The target is a universal stress protein from Halorubellus.

Target sequence: MPERVLVPFDGSPLSRRALEWTATEFPDSTAVVLYVIDQQHDETASEGWGDHPGEWEDWLDDREDHARDLFDDARAIADAHGAEIDTAVGIGRVTTEILDAIDTFDVGLVAIGLHGRTRFVEILPGETAGAVMRKSPVPVVIVRNPPAV

Starting nanobody binder, numbered sequentially along the chain: QVQLVESGGGSVQAGGSLRLSCAASGSTLFIYIMGWFRQAPGKEREGVAALFTRSGTTYYADSVKGRFTVSLDNAKNTVYLQMNSLKPEDTALYYCAAVDTHYNRGGGPPFARYWGQGTQVTVSA

The predicted pose of the binder on its target:
Amino acid sequence: MPERVLVPFDGSPLSRRALEWTATEFPDSTAVVLYVIDQQHDETASEGWGDHPGEWEDWLDDREDHARDLFDDARAIADAHGAEIDTAVGIGRVTTEILDAIDTFDVGLVAIGLHGRTRFVEILPGETAGAVMRKSPVPVVIVRNPPAV
Amino acid sequence: QVQLVESGGGSVQAGGSLRLSCAASGSTLFIYIMGWFRQAPGKEREGVAALFTRSGTTYYADSVKGRFTVSLDNAKNTVYLQMNSLKPEDTALYYCAAVDTHYNRGGGPPFARYWGQGTQVTVSA
């Protein structure tokens, strides 16, 4: 029984199912809900700060509001299952931040959705889940929707 | 808590250079962003440069690109702003800022923001 389970969380249906699964299967564990701000998709922070006073603070405020909404959602899921969560934010490459978090938070297992917010109809892991599966130093559970019958 | 202490400000003639530094102390493990803002008299505070501490990715205001360089000494949790080819319009109070993305037990805010006291830069024509 892991004491701590890392749950990468972006609010997608599968990240929500991964948290629900964790709360159900490891009721005595703490879920570490990790939101990663993906620098590769955040072009605003890499350009255009100079001509727009306050743009830096607006950027931070927007990301903070989004993280707060995500963590409120995660807390609602955890409360519905009587589970404990801790929350964390990483900023950088998503896979790198997830893998670093395993050591940082001393987790014994990662529960991760098969794919993120981009919805694809396929059985193969998304880039993040695939890389975490190959590189994780601890067990990884990949959470997906059941196949249609 | 994080404390930020700036140094290196001063007066210089146009075309000159200054190097600002900002040392972070306290609980610094989760600082993900360090950066520089400035505020000239009668103007709003504006972002100058920022650095993502883990990736090393840097960002610059258009008005300082090519003249200013931000860098980090991770071992000392110190960010630097090298300012070259200074212009009178660079005159301002320069602030260091840091963003901390706390590990939260039980649901604290996702970010904490820290500011230094500021260091004055004055560029004479």

Every structure and binding outcome here is a computational prediction, with no experimental measurement behind it.

Is R54E + T101P predicted to impair binding of the starting design?

Result: Yes, severely, so the starting design remains the incumbent, the best so far. In the binder's CDR2, Arg54 forms salt bridges with target Glu97 and Asp100, whereas Glu54 brings a negative charge to those acids. In CDR3, Pro101 still packs against target Val89 but lacks Thr101's hydrogen bond to its backbone. Either change could be responsible.

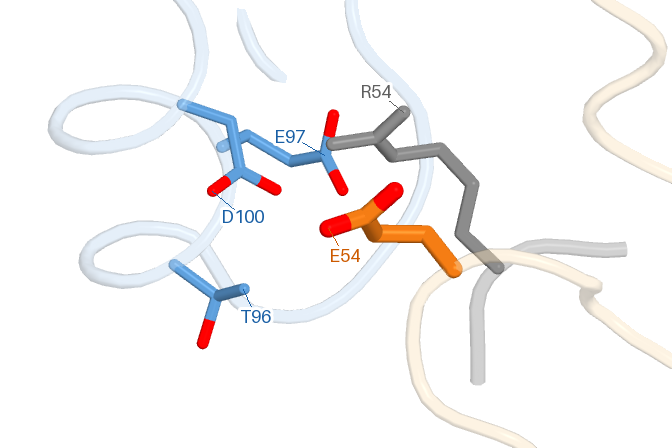
R54E beside target Thr96, Glu97 and Asp100, with the old side chain gray, the new one orange and target residues blue. Only one of the repeated predictions is pictured each time, with dashes for its possible hydrogen bonds; the text goes by what most predictions agree on, which may be fewer bonds.

Does N104L bring about stronger predicted binding than the incumbent's?

Result: No, binding is about the same, and the incumbent stays. This CDR3 residue hydrogen-bonds to target Thr87 backbone to backbone. Leucine keeps that bond, which probably explains why the side chain matters little.

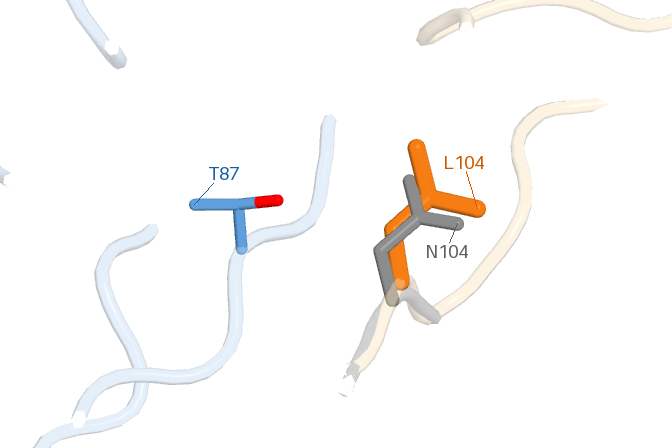
N104L next to target Thr87.

Would the F111R variant hurt the binder's modelled grip on the target?

Result: Yes, it would weaken it greatly, and the change is dropped. Phe111 in CDR3 rests against target Ile37, Arg63, Glu64 and Val89. The arginine variant cannot be placed with confidence, so its contacts are unknown, but a charge plausibly suits this partly hydrophobic patch poorly.

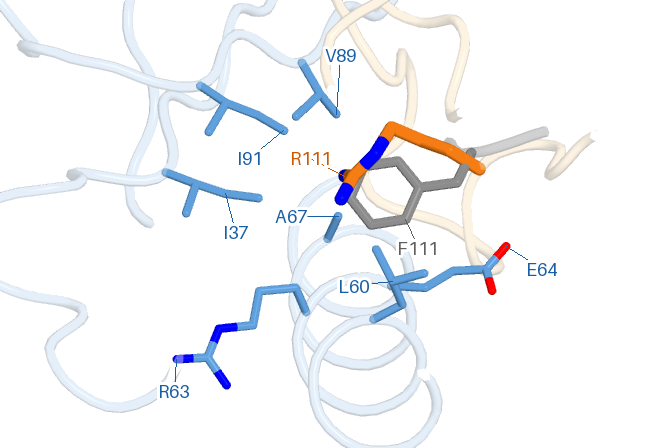
F111R laid onto the earlier design's pose, among target residues including Ile37, Arg63, Glu64 and Val89.

Does P110V + R113T impair computed binding?

Result: No, binding is left about intact, and the incumbent stands. In CDR3, Val110 retains proline's packing on target Glu64 and Ala67, trades Arg68 for Val89 and adds a hydrogen bond to Glu64 through its backbone. Thr113 gives up arginine's salt bridges with target Asp61 and Glu64 and only grazes Leu60. Either those bridges contribute little or the gains offset their loss.

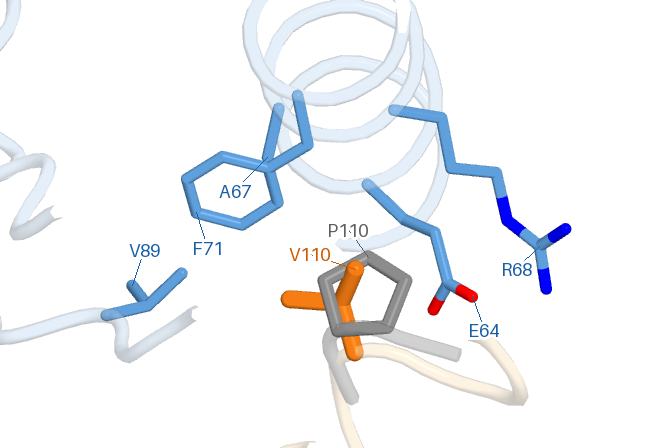
P110V near target Glu64, Ala67, Arg68 and Val89.

Is D100R expected to bind more strongly than the incumbent?

Result: Yes, stronger binding is predicted, and D100R is carried forward. Neither side chain at this CDR3 position touches the target consistently. Elsewhere, binder Val99 gains packing on target Trp56, while binder Ile33 moves from Trp56 and Ile91 to Trp49. Replacing an acid with a base may suit this acidic target, though no direct contact explains the gain.

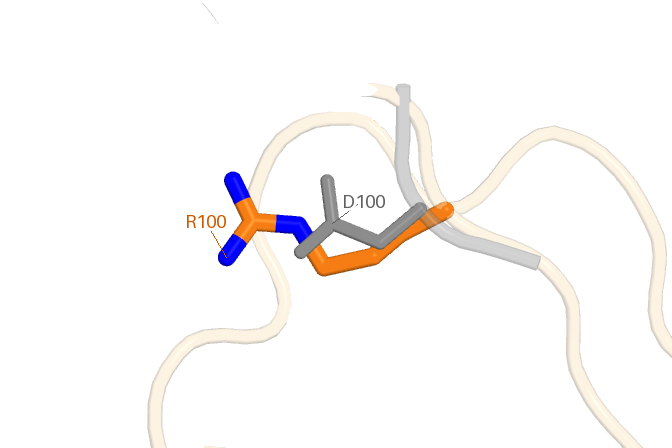
D100R, with no target residue close enough to draw.

Would adding A112S hurt the predicted grip?

Result: No, it would improve it, so A112S joins D100R in the incumbent. This CDR3 position also lacks a lasting target contact before or after. Binder Ile33 regains target Trp56 and binder Thr101 picks up Ile91, suggesting an indirect effect on how the loops settle.

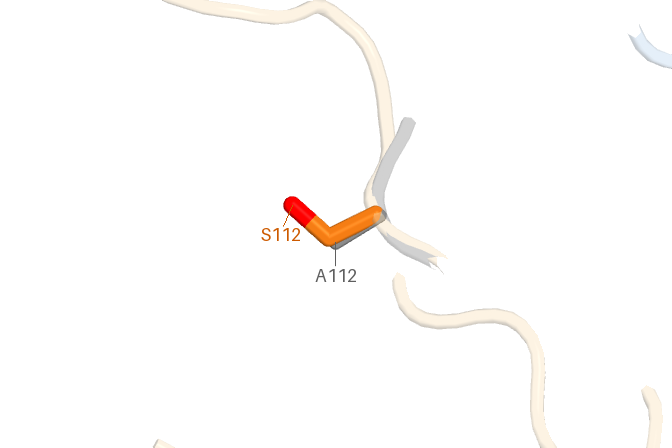
A112S, with no target residue near enough to show.

Is G106N + G108S predicted to impair binding?

Result: Yes, binding is impaired, and both glycines stay. In CDR3, Gly106 brushes target Arg75 and Gly108 brushes Arg68, while neither replacement holds a contact. Such small losses explain little; the loop may need backbone shapes that glycine adopts most easily.

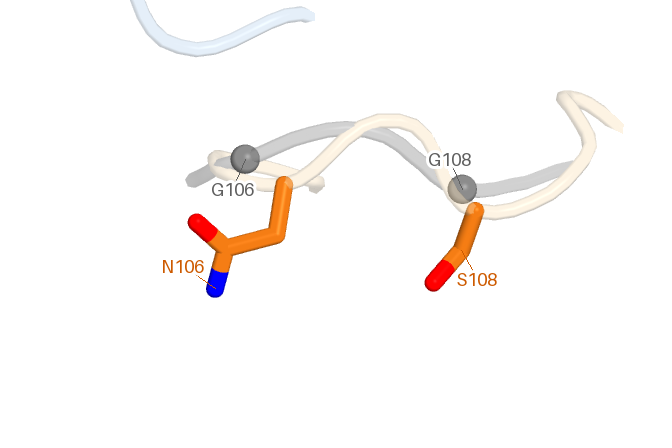
G106N + G108S, with no target residue within drawing range.

Does Y32K + F111L bring about stronger modelled binding than the incumbent's?

Result: Yes, and both changes enter the incumbent. In CDR1, Lys32 keeps tyrosine's packing on target Ile91 and turns its hydrogen bond with Glu97 into a salt bridge. Binder Arg54 lets go of Glu97 and packs on Thr96, binder Ser55 reaches Arg93, and binder Ala61 gains a backbone hydrogen bond with Trp49. Leu111 packs only on target Glu64, where phenylalanine by now also touches Leu60 and Arg63. The new charge pair is an appealing explanation, but neither change is tested alone.

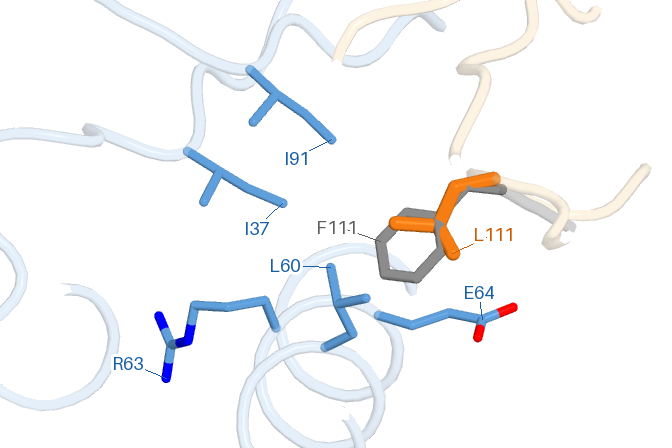
F111L among target Ile37, Leu60, Arg63, Glu64 and Ile91.

Would the Y103L + G108Y variant hurt the computed grip?

Result: Yes, it would weaken binding, and it is set aside. Tyr103 in CDR3 lies against target Val32, Asp86 and Phe105 and hydrogen-bonds to Asp86. Leucine loses that bond and the Val32 contact, although binder Arg105 gains a salt bridge with Asp86. Tyr108 finds no stable partner. The missing phenol ring or the missing glycine could account for the decline.

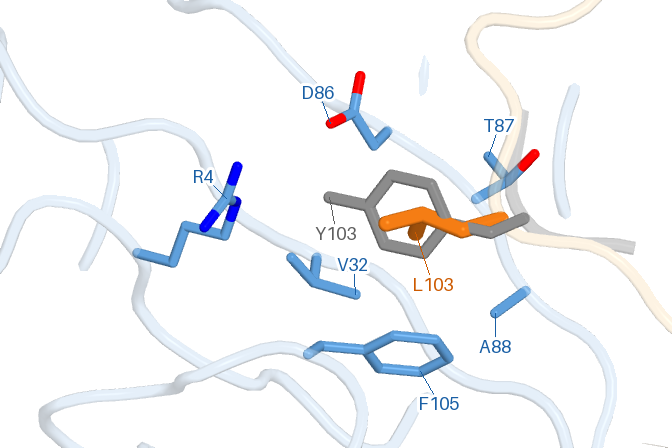
Y103L near target Arg4, Val32, Asp86 and Phe105.

Does S55E impair predicted binding?

Result: No, binding is essentially intact, and the incumbent is retained. In CDR2, glutamate swaps serine's hydrogen bond with target Gln39 for one with Thr96 and still packs on Arg93, apparently an even trade.

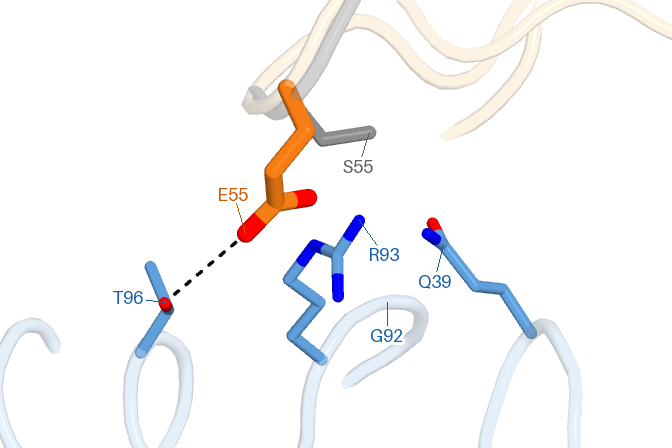
S55E beside target Gln39, Arg93 and Thr96.

Is H102P predicted to bind more strongly than the incumbent?

Result: No, binding weakens, and histidine stays. His102 in CDR3 only skims target Thr87, Ala88 and Val89, and proline skims the first two. Binder Ser55 loses Arg93 and binder Ala61 loses Trp49, while other packing appears. No contact clearly explains the outcome, but proline may constrain the loop between binder Thr101 and Tyr103.

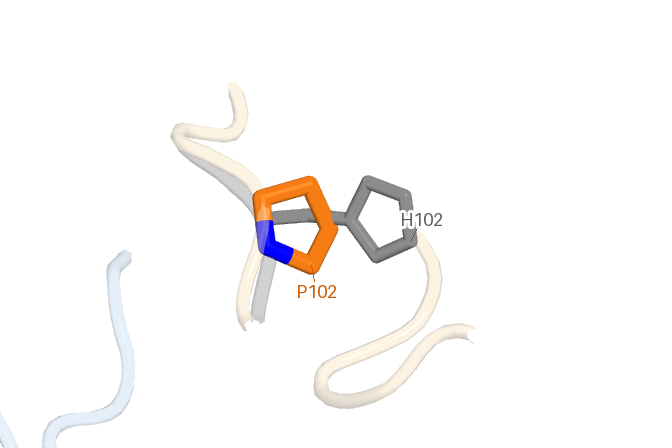
H102P, with no target residue close enough to appear.

Would S55K + T101W hurt the modelled grip?

Result: Yes, it would weaken it sharply, and neither change is kept. Binder Lys55 loses the hydrogen bond to target Gln39 and places a positive charge near Arg93. Binder Trp101 packs on target Val89 and Phe105 but forfeits threonine's bond to the Val89 backbone. Repulsion and the lost bonds may both contribute.

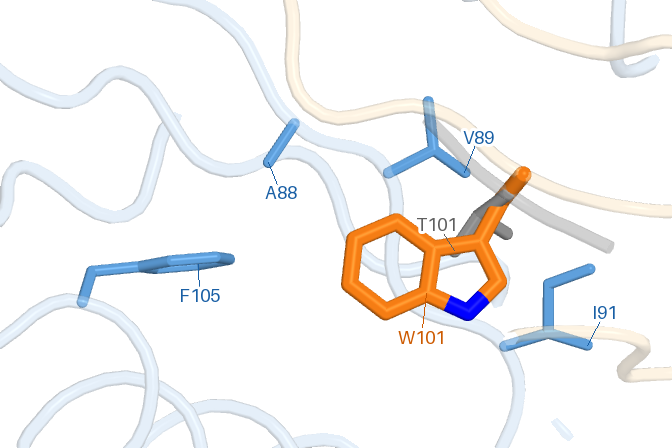
T101W among target Ala88, Val89, Ile91 and Phe105.

Is A50W expected to impair binding?

Result: No, binding is about unchanged, and the incumbent holds. At this CDR2 position, tryptophan keeps alanine's packing on target Trp49 and adds Gly50, while binder Ala61 loses its backbone bond with Trp49. There seems to be room for bulk but no net reward.

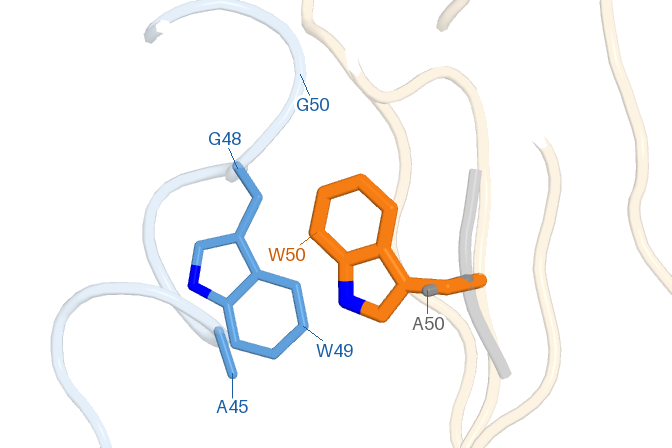
A50W beside target Ala45, Gly48, Trp49 and Gly50.

Does F52V bring about stronger computed binding than the incumbent's?

Result: No, it roughly matches the incumbent, which stays. Phe52 in CDR2 packs on target Gln39 and Ile91, whereas valine makes only glancing contact with them and Gly92. The ring therefore appears dispensable.

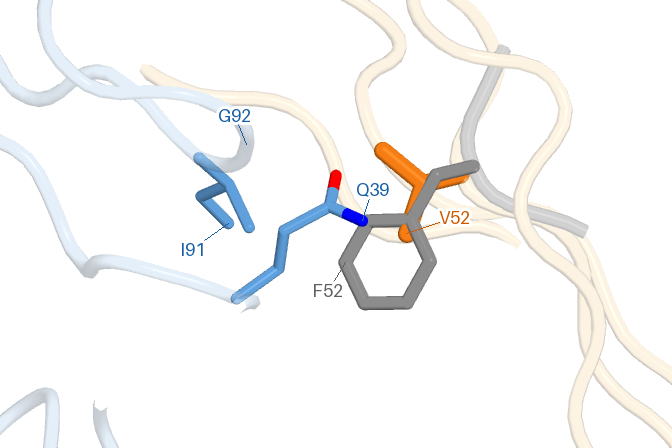
F52V near target Gln39, Ile91 and Gly92.

Would the S55A + T101Q variant hurt the predicted grip?

Result: Yes, by a wide margin, so it is discarded. Binder Ala55 cannot hydrogen-bond to target Gln39. Binder Gln101 bonds to target Glu97 and the Ile91 backbone in place of the Val89 backbone, and binder Tyr103 loses its Val32 packing and Asp86 bond. Every replacement of Thr101 has lost the Val89 bond and fared much worse, which points to threonine's importance, though each comes with a second change.

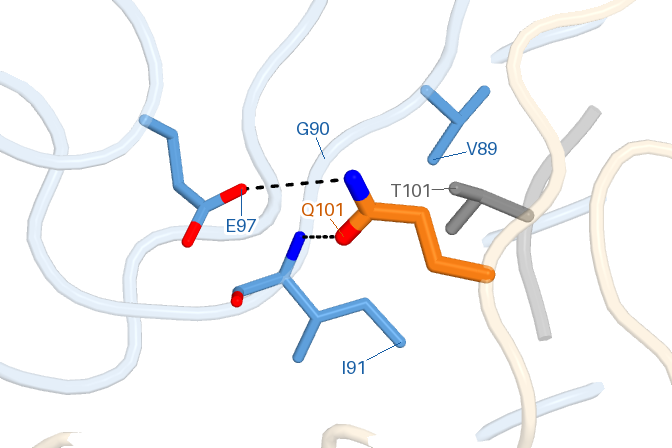
T101Q beside target Val89, Gly90, Ile91 and Glu97.

Does Y59E + R113W impair modelled binding?

Result: No, binding is left about intact, and the incumbent continues. In CDR2, Glu59 keeps tyrosine's contact with target Trp49 and exchanges Ser46 for Trp56. In CDR3, Trp113 packs on target Glu57 and Leu60 without arginine's salt bridges to Asp61 and Glu64. Again those bridges look replaceable, perhaps because new packing compensates.

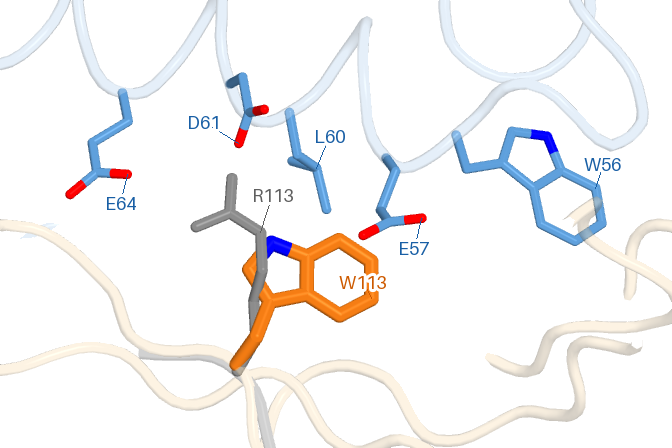
R113W among target Glu57, Leu60, Asp61 and Glu64.

Is F52I + L111D predicted to bind more strongly than the incumbent?

Result: No, binding weakens greatly, and the incumbent stays. The binder shifts on the target, with its Ile52 meeting Trp49 instead of Gln39 and Ile91, and its Ser55 losing Gln39 and Arg93. Binder Asp111 scarcely reaches target Glu64, a like charge. Since valine is tolerated at 52 and arginine fares badly at 111, the charge at 111 is the likelier cause, though it is not isolated.

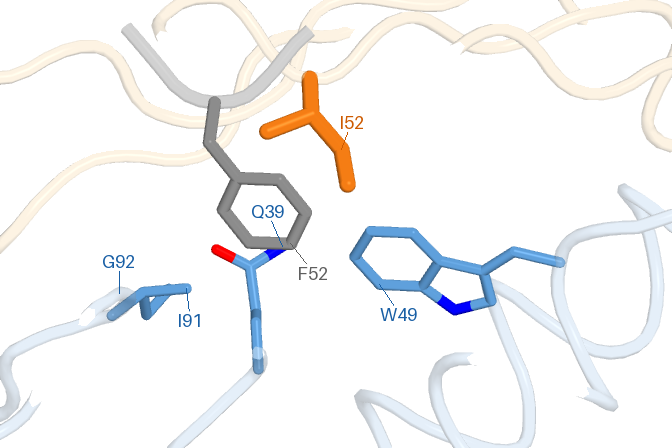
F52I near target Gln39, Trp49, Ile91 and Gly92.

The best design overall carries Y32K + D100R + F111L + A112S. It is predicted to bind far better than the starting design, and its interface is modelled with confidence.

Final sequence: QVQLVESGGGSVQAGGSLRLSCAASGSTLFIKIMGWFRQAPGKEREGVAALFTRSGTTYYADSVKGRFTVSLDNAKNTVYLQMNSLKPEDTALYYCAAVRTHYNRGGGPPLSRYWGQGTQVTVSA

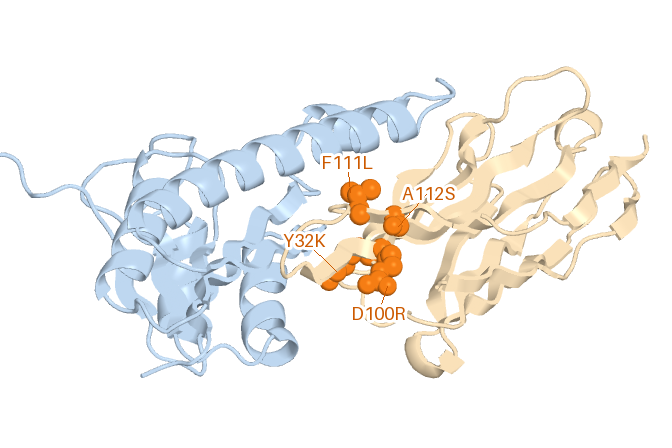
The whole final complex, with the target pale blue, the binder pale orange and side chains that differ from the start as orange spheres.

For this target, the predictions favor a CDR3 that lies along the strand from Asp86 to Ile91. That means a small hydrogen-bonding threonine at binder 101 for the Val89 backbone, and probably tyrosine at 103 for target Val32, Asp86 and Phe105. Binder 104 pairs with Thr87 through its backbone and accepts asparagine or leucine. Binder 111 appears to need a hydrophobic side chain, leucine or phenylalanine, against the helix bearing Glu64.

They also favor positive charge facing target Glu97 and Asp100, supplied by binder Lys32 and Arg54, with Arg100 and Ser112 helping without steady contact. Binder Ile33, Phe37 and Val99 provide hydrophobic packing around target Trp49, Trp56 and Leu60, although no variant tests them. Binder positions 50, 52, 59, 110 and 113 tolerate some variation, and 55 accepts serine or glutamate.

The predictions argue against a charge at binder 111, proline at 102 and, with less certainty because the changes come in pairs, replacing Thr101, Tyr103 or the glycines at 106 and 108. Like charges are also best avoided, whether an acid at binder 54 beside target Glu97 and Asp100 or a base at binder 55 beside target Arg93.